# Designing a nanobody against heme oxygenase

The target is heme oxygenase from Pseudomonadota: MTSSTRSLLVLLREGTEANHQRLEEHPLLRPLMASTLSLEQYSRVIAAFAGFYAALERGIQELSSGIDFPGYHYEPRLPLLLDDLAALPVCTVVPCTVAPEYSNENELVGMLYVLEGATQGGRVIAPRVQQHLALSETSGARYFNFYRQDSWREFRAMVEKRQEHYDCHRARDAACATFDNLYSHLEHCLSNSGDLFSERHDQ

The starting nanobody, numbered sequentially along its chain: QVQLAESGGGLVQPGGSLRLSCSASGGTSRIGRMGWYRQAPGKQRELVASIYFVYPGYTNYADSVKGRFTISRDNVEKRVYLEMNNLKPEDTAVYYCNAMRRRVEYWGQGTQVTVSS

Predicted complex (target, then binder):
Amino acid sequence: MTSSTRSLLVLLREGTEANHQRLEEHPLLRPLMASTLSLEQYSRVIAAFAGFYAALERGIQELSSGIDFPGYHYEPRLPLLLDDLAALPVCTVVPCTVAPEYSNENELVGMLYVLEGATQGGRVIAPRVQQHLALSETSGARYFNFYRQDSWREFRAMVEKRQEHYDCHRARDAACATFDNLYSHLEHCLSNSGDLFSERHDQ
Amino acid sequence: QVQLAESGGGLVQPGGSLRLSCSASGGTSRIGRMGWYRQAPGKQRELVASIYFVYPGYTNYADSVKGRFTISRDNVEKRVYLEMNNLKPEDTAVYYCNAMRRRVEYWGQGTQVTVSS
Repeated sequence: MTSSTRSLLVLLREGTEANHQRLEEHPLLRPLMASTLSLEQYSRVIAAFAGFYAALERGIQELSSGIDFPGYHYEPRLPLLLDDLAALPVCTVVPCTVAPEYSNENELVGMLYVLEGATQGGRVIAPRVQQHLALSETSGARYFNFYRQDSWREFRAMVEKRQEHYDCHRARDAACATFDNLYSHLEHCLSNSGDLFSERHDQ
Repeated sequence: QVQLAESGGGLVQPGGSLRLSCSASGGTSRIGRMGWYRQAPGKQRELVASIYFVYPGYTNYADSVKGRFTISRDNVEKRVYLEMNNLKPEDTAVYYCNAMRRRVEYWGQGTQVTVSS
């Protein structure tokens, strides 16, 4: 086969477009773009993300200790989400039970694409929640301000340099699965009142 | 309104251990996070360790203390502990207890830790 000029990043974006669009329409996430967003609706999103990132970041920590990503280092989001929750109305974190096991570098790259790309939504969301809910990048809106870091730029540069190293179809499939797992987790959060963790530290 | 009281600081030799304690009183409902910060002379205050009440079991540590320090809590009383092992001269600082309740951070008066041979 002669050179395919499509980059891995283009394949990932195109291959996950439908999954991403479906996620944006989820009832827990749609209010983020509404002028009527309440602090309680926002808090539920942060709590849902905390459960999701807790599950995925444990796997990232374990797997990435044996993998070198030149010029890129994943920065955990969970501490930001938990600091946000500490500043927000009480919401119970629902543990994520649908995260797949990512077992190799190709799958990890696909999952990281989703996490790093999702951070870019903060460019639109952070100013809105800060204005509408009186939050700030140091109080309640730490996660959505993470887009200000170079993490996405460094990730893309790393992928562009190493893309011939990766199995692009495995990476794309892992990215799709990551979006789908987040969607399924949000479905669980929507149907649950958050009963596992709130009672142990509330009051 | 939240009041924090630290104890357990002192002078110790390099390689030694100390245990700091912090109790919270007053309006302690909705404390979502407690932790320890430290400030050495001429330095900015830095995070040492956090423990989260909004997500039980999750703790966070500065890289410089990972593996040497352990934060824990007493769930029955609003009290946190910092076990500091294998202390080094660069750990010398005033250690402050911190609590976040809603959007407000509360601070203790600090306890001196000095690591010197």

Every structure and binding effect described here is a computer prediction, not a measurement.

## Trial 1: Y52→N and V54→K

If Y52→N and V54→K go into CDR2 of the template (the best design so far), is the complex more or less stable?

Prediction: Much less stable, with no reliable pose. In the template, Y52 rests against the target's L82 and D83 and hydrogen-bonds to D83, while V54 touches the target's L85. Asparagine lacks tyrosine's reach, and lysine brings a charge beside a leucine. Either could be responsible.

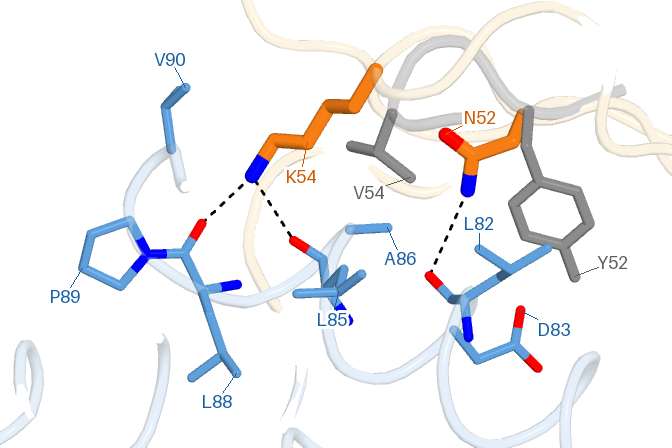
V54→K and Y52→N near the target's L82, D83 and L85, with old side chains gray, new ones orange and target residues blue. Here and below, any dashes link polar atoms that lie close in one sampled model; some don't hold up in repeat predictions, and the text doesn't count them.

## Trial 2: Y55→H and P56→T

Should Y55→H with P56→T, both in CDR2, be avoided?

Prediction: Yes, binding drops sharply and the pose becomes uncertain. The binder's Y55 covers a nonpolar patch formed by the target's A54, L82 and V93, which a smaller, more polar histidine may cover poorly. P56 makes no consistent contact, but proline restricts the backbone and may shape the loop.

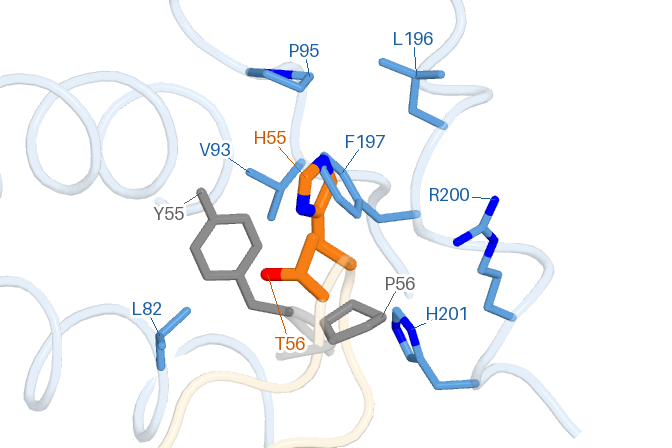
Y55→H and P56→T laid onto the template's pose, near the target's L82, V93 and P95.

## Trial 3: Y58→F and R103→I

Are Y58→F in CDR2 and R103→I in CDR3 harmful or helpful to the complex?

Prediction: Harmful. The binder's F58 keeps tyrosine's contacts with the target's L78 and L82 and adds P79. I103 still touches the target's A87 but cannot replace arginine's hydrogen bond to the backbone of A134. Losing that polar contact is a plausible cost, though the mutations are not tested separately.

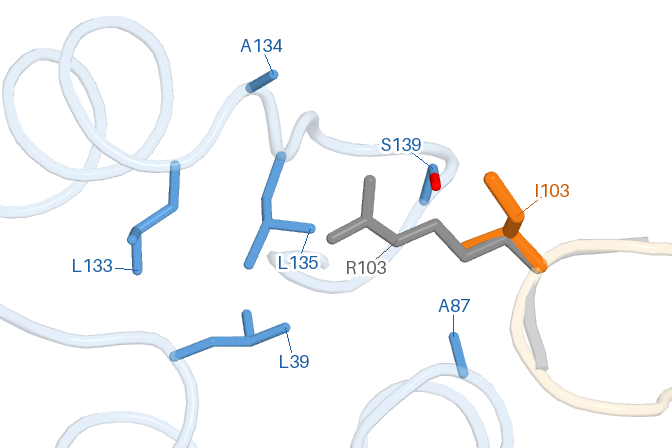
R103→I near the target's A87, A134 and S139.

## Trial 4: Y52→I and R101→M

Would ordering Y52→I with the CDR3 mutation R101→M give you a better binder?

Prediction: No, a far worse one, without a dependable pose. The binder's R101 only grazes the target's A86, so suspicion falls mainly on position 52. Isoleucine is nonpolar enough for the target's L82 but has no way to hydrogen-bond to D83.

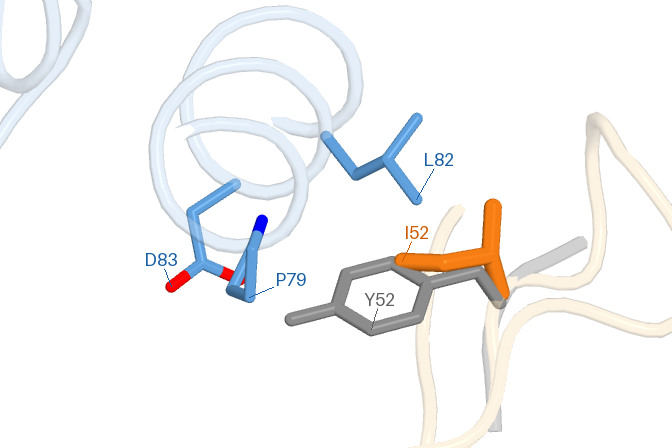
Y52→I laid onto the template's pose, beside the target's P79, L82 and D83.

## Trial 5: V54→I and P56→L

Weaker or stronger: the binder with V54→I and P56→L?

Prediction: Much weaker, and it cannot be placed with confidence. Isoleucine is a small step from the valine that touches the target's L85, and P56 has no regular partner, so the contacts explain little. Replacing proline may disturb CDR2, as it may have in trial 2.

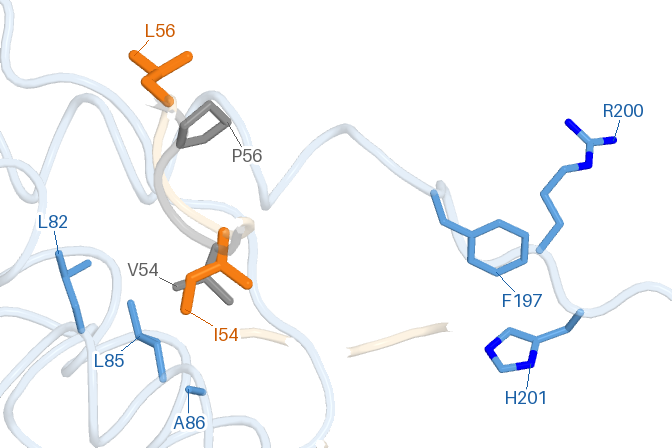
V54→I and P56→L near the target's L82, L85 and A86.

## Trial 6: R30→Y and R33→Y

Is a variant with R30→Y and R33→Y in CDR1 preferred over the template for engaging the target?

Prediction: No, the template binds far better, and the variant finds no convincing pose. The binder's R30 lies against the target's V90, and R33 forms a salt bridge with the target's D83. Neutral tyrosine cannot supply that charge pairing, and two new rings may also crowd the loop.

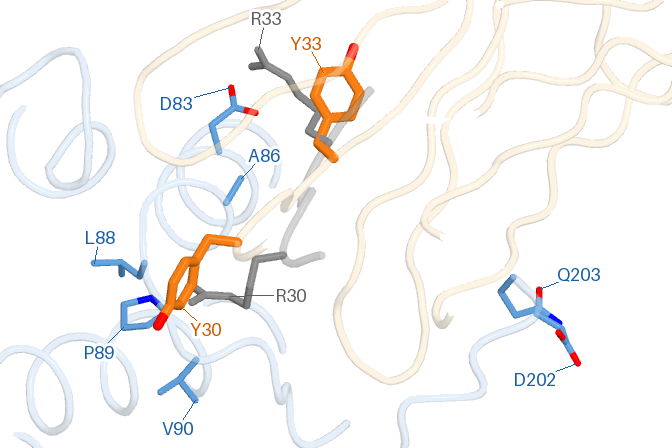
R30→Y and R33→Y near the target's D83, L88 and V90.

## Trial 7: G32→A and R103→S

With G32→A in CDR1 and R103→S in CDR3, is the complex more or less stable?

Prediction: More stable, so this variant becomes the template. The binder's A32 only brushes the target's A86, as glycine did. S103 gives up arginine's contacts with the target's A87 and A134 and sits against S139.

The pose shifts. The binder's Y52 and Y58 now reach the target's P79, with Y52 hydrogen-bonding to its backbone, while V54 leaves the target's L85 and M100 leaves A86 and A87. A small polar residue at 103 may allow a better seating, or alanine may stiffen CDR1.

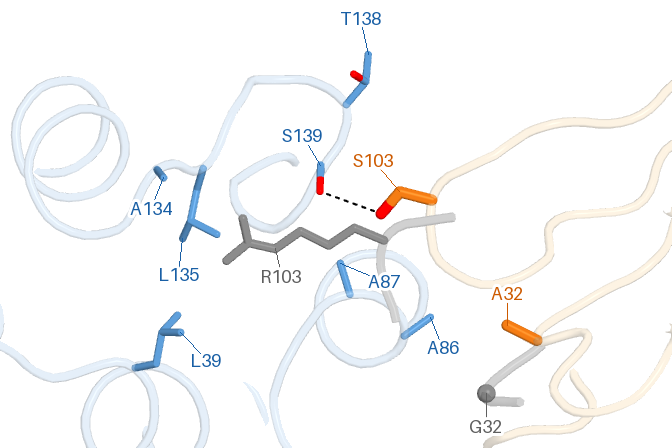
R103→S and G32→A near the target's A86, A87 and S139.

## Trial 8: R33→K and Y58→W

Should R33→K with Y58→W be avoided?

Prediction: Yes, binding drops. The binder's K33 keeps the salt bridge to the target's D83 but loses arginine's close packing against it. W58 retains the target's L78 and P79, trading L82 for E57 and P76. As the pose shifts, the binder's Y55 exchanges the target's A54 and L82 for P95. With gains and losses mixed, neither mutation is clearly to blame.

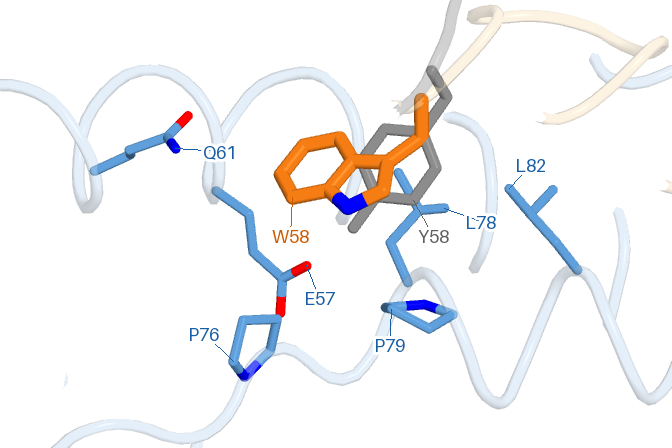
Y58→W among the target's E57, P76, L78 and P79.

## Trial 9: R33→K and F53→V

Is R33→K, paired with F53→V in CDR2, harmful or helpful?

Prediction: Very harmful. Lysine again keeps the salt bridge to the target's D83, and neither residue at binder position 53 makes a lasting contact. Yet the pose moves, and the binder's Y52 loses both its packing and its hydrogen bond at the target's P79. F53 may support the loop from within, and arginine's flat, branched tip may hold D83 better than lysine's amine.

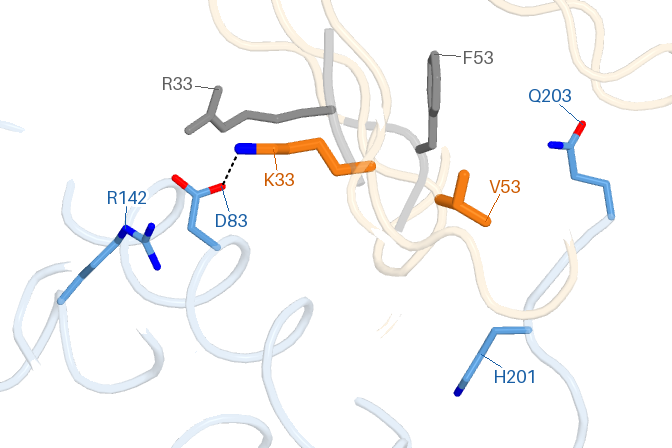
R33→K and F53→V, with the target's D83 and R142.

## Trial 10: Y52→H and R102→H

Would ordering Y52→H with R102→H in CDR3 get you a better binder?

Prediction: No, a worse one. The binder's H52 still touches the target's P79 and L82 and hydrogen-bonds to D83, but the bond to the P79 backbone is gone. H102, like arginine here, hardly meets the target's A86. The binder's Y55 and Y58 both slip off the target's L82. Histidine seems only a partial substitute for tyrosine.

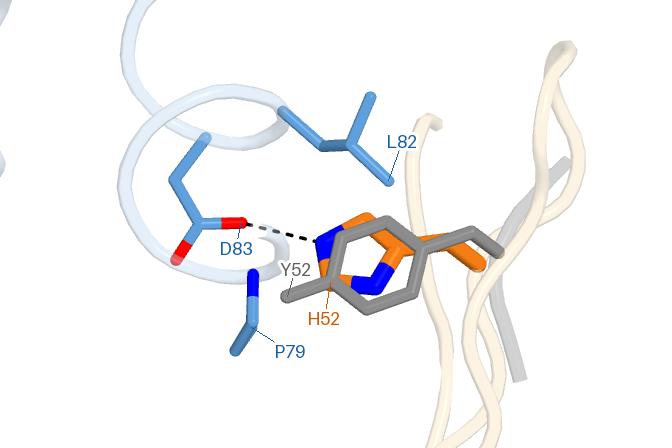
Y52→H beside the target's P79, L82 and D83.

## Trial 11: V54→A and S103→L

Weaker or stronger: the binder with V54→A and S103→L?

Prediction: Weaker. Alanine loses valine's faint contact with the target's L82, while L103 keeps the target's S139 and adds A87. In the shifted pose, the binder's Y55 leaves the target's A54 and L82 for P95. Like isoleucine in trial 3, leucine offers no side-chain hydrogen bond and may suit this partly polar spot poorly, although V54→A could also contribute.

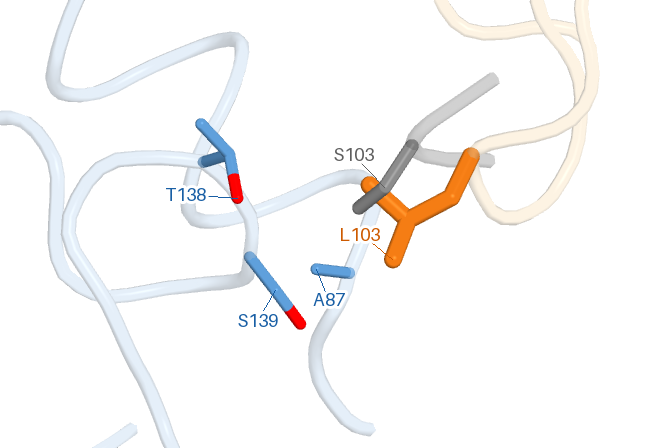
S103→L beside the target's A87, T138 and S139.

## Trial 12: Y58→W and S103→N

Is the variant with Y58→W and S103→N preferred over the template?

Prediction: Yes, it binds better and becomes the new template. The binder's W58 keeps the target's L78 and exchanges P79 and L82 for E57 and Q61. N103 nestles against the target's A87 and S139, hydrogen-bonding to S139, R142 and the T138 backbone. The pose adjusts, bringing the binder's R30 onto the target's V90 and into a hydrogen bond with the L88 backbone.

Y58→W also appears in trial 8, on the same template, so its partner mutation matters. Asparagine's amide both donates and accepts hydrogen bonds, which plausibly suits this polar cluster.

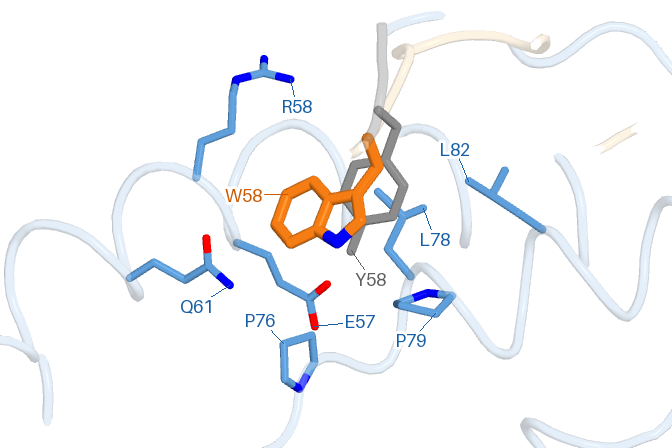
Y58→W among the target's E57, Q61 and L78.

## Trial 13: Y52→M and P56→W

If Y52→M and P56→W go in, is the complex more or less stable?

Prediction: Far less stable, with no trustworthy pose. Methionine cannot reproduce tyrosine's hydrogen bonds to the target's D83 and P79 backbone. The binder's P56 now fits against the target's A54 and L78, where tryptophan may be too bulky.

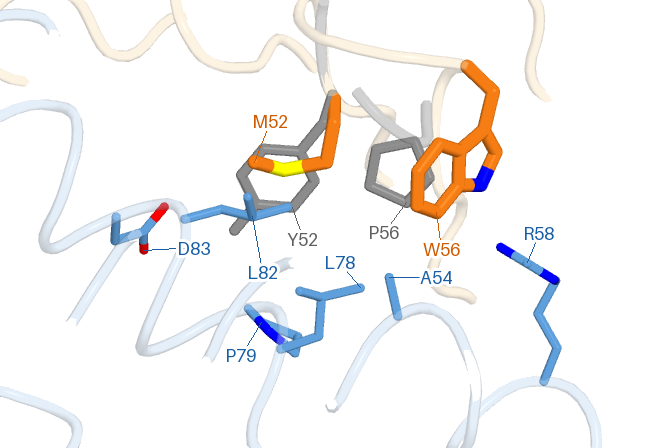
P56→W and Y52→M laid onto the template's pose, near the target's A54, L78, P79 and D83.

## Trial 14: Y55→V and N103→E

Should Y55→V with N103→E be avoided?

Prediction: Yes, binding falls steeply. The binder's E103 looks well placed: it loses the bond to the target's T138 but forms a salt bridge with R142 and hydrogen-bonds to S139 and the G140 backbone. V55, however, only skims the target's L82 and V93, whereas tyrosine lies against V93 and P95. The binder's Y52 also loses its bond to the target's P79. The missing ring is the likelier cause, though glutamate is not cleared.

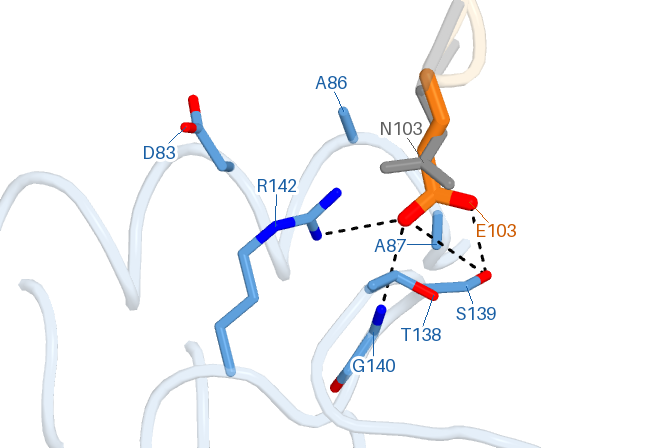
N103→E near the target's S139, G140 and R142.

## Trial 15: Y52→R and R102→N

Are Y52→R and R102→N harmful or helpful?

Prediction: Very harmful. Arginine might seem a natural partner for the target's D83, but the binder adopts a different pose, with R52 merely grazing the target's V90, C91 and V93. N102 loses arginine's marginal contact with the target's A86. A positive charge apparently cannot stand in for tyrosine's fit.

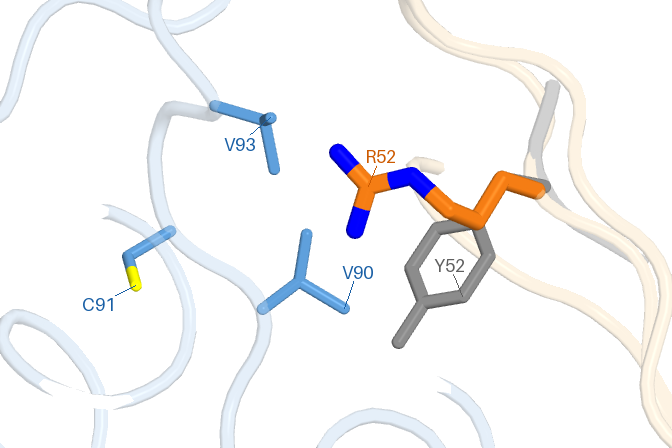
Y52→R with the old binder laid onto the new pose, near the target's V90, C91 and V93.

## Trial 16: Y52→F and R102→Y

Would ordering Y52→F with R102→Y give you a better binder?

Prediction: No, a much worse one, with an unresolved pose. Phenylalanine keeps the ring but lacks the hydroxyl that lets Y52 hydrogen-bond to the target's D83 and P79 backbone. Since the binder's R102 scarcely reaches the target's A86, the hydroxyl is the leading suspect, though a new ring at 102 could interfere too.

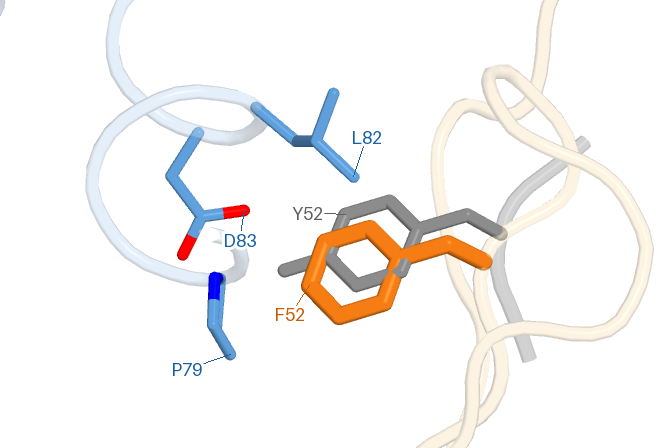
Y52→F beside the target's P79, L82 and D83.

## What this target wants

The best design comes from trial 12 and carries G32→A, Y58→W and R103→N relative to the start. It is predicted to bind far better than the starting nanobody, with a confidently modelled interface.

Its sequence: QVQLAESGGGLVQPGGSLRLSCSASGGTSRIARMGWYRQAPGKQRELVASIYFVYPGWTNYADSVKGRFTISRDNVEKRVYLEMNNLKPEDTAVYYCNAMRRNVEYWGQGTQVTVSS

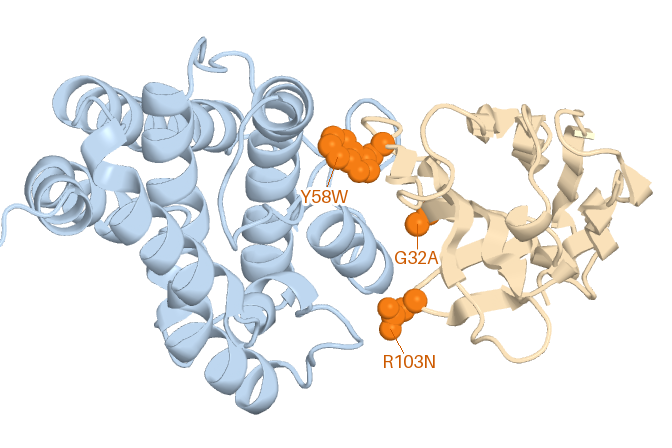
The whole final complex, with the target pale blue, the binder pale orange and side chains that differ from the start as orange spheres.

The predictions favor a binder centered on the target's helical stretch from L78 to A87. Tyrosine at binder position 52 packs against the target's P79, L82 and D83 while hydrogen-bonding to D83 and the P79 backbone. Arginine at 33 supplies the salt bridge to D83, and the binder's M100 covers D83 and A86.

Around that center, the models favor rings in CDR2: Y55 on the target's V93 and P95, P56 on its A54 and L78, and W58 on its E57, Q61 and L78. At the edges, the binder's R30 meets the target's L88 and V90, while a compact, neutral, polar residue at 103, preferably asparagine, suits the target's T138, S139 and R142.

The predictions discourage replacing the binder's Y52, R33 or P56, shrinking Y55, or putting a nonpolar side chain at 103. Because every trial pairs two mutations, these preferences are inferences, best supported at position 52, where every variant with a replacement is predicted to bind worse.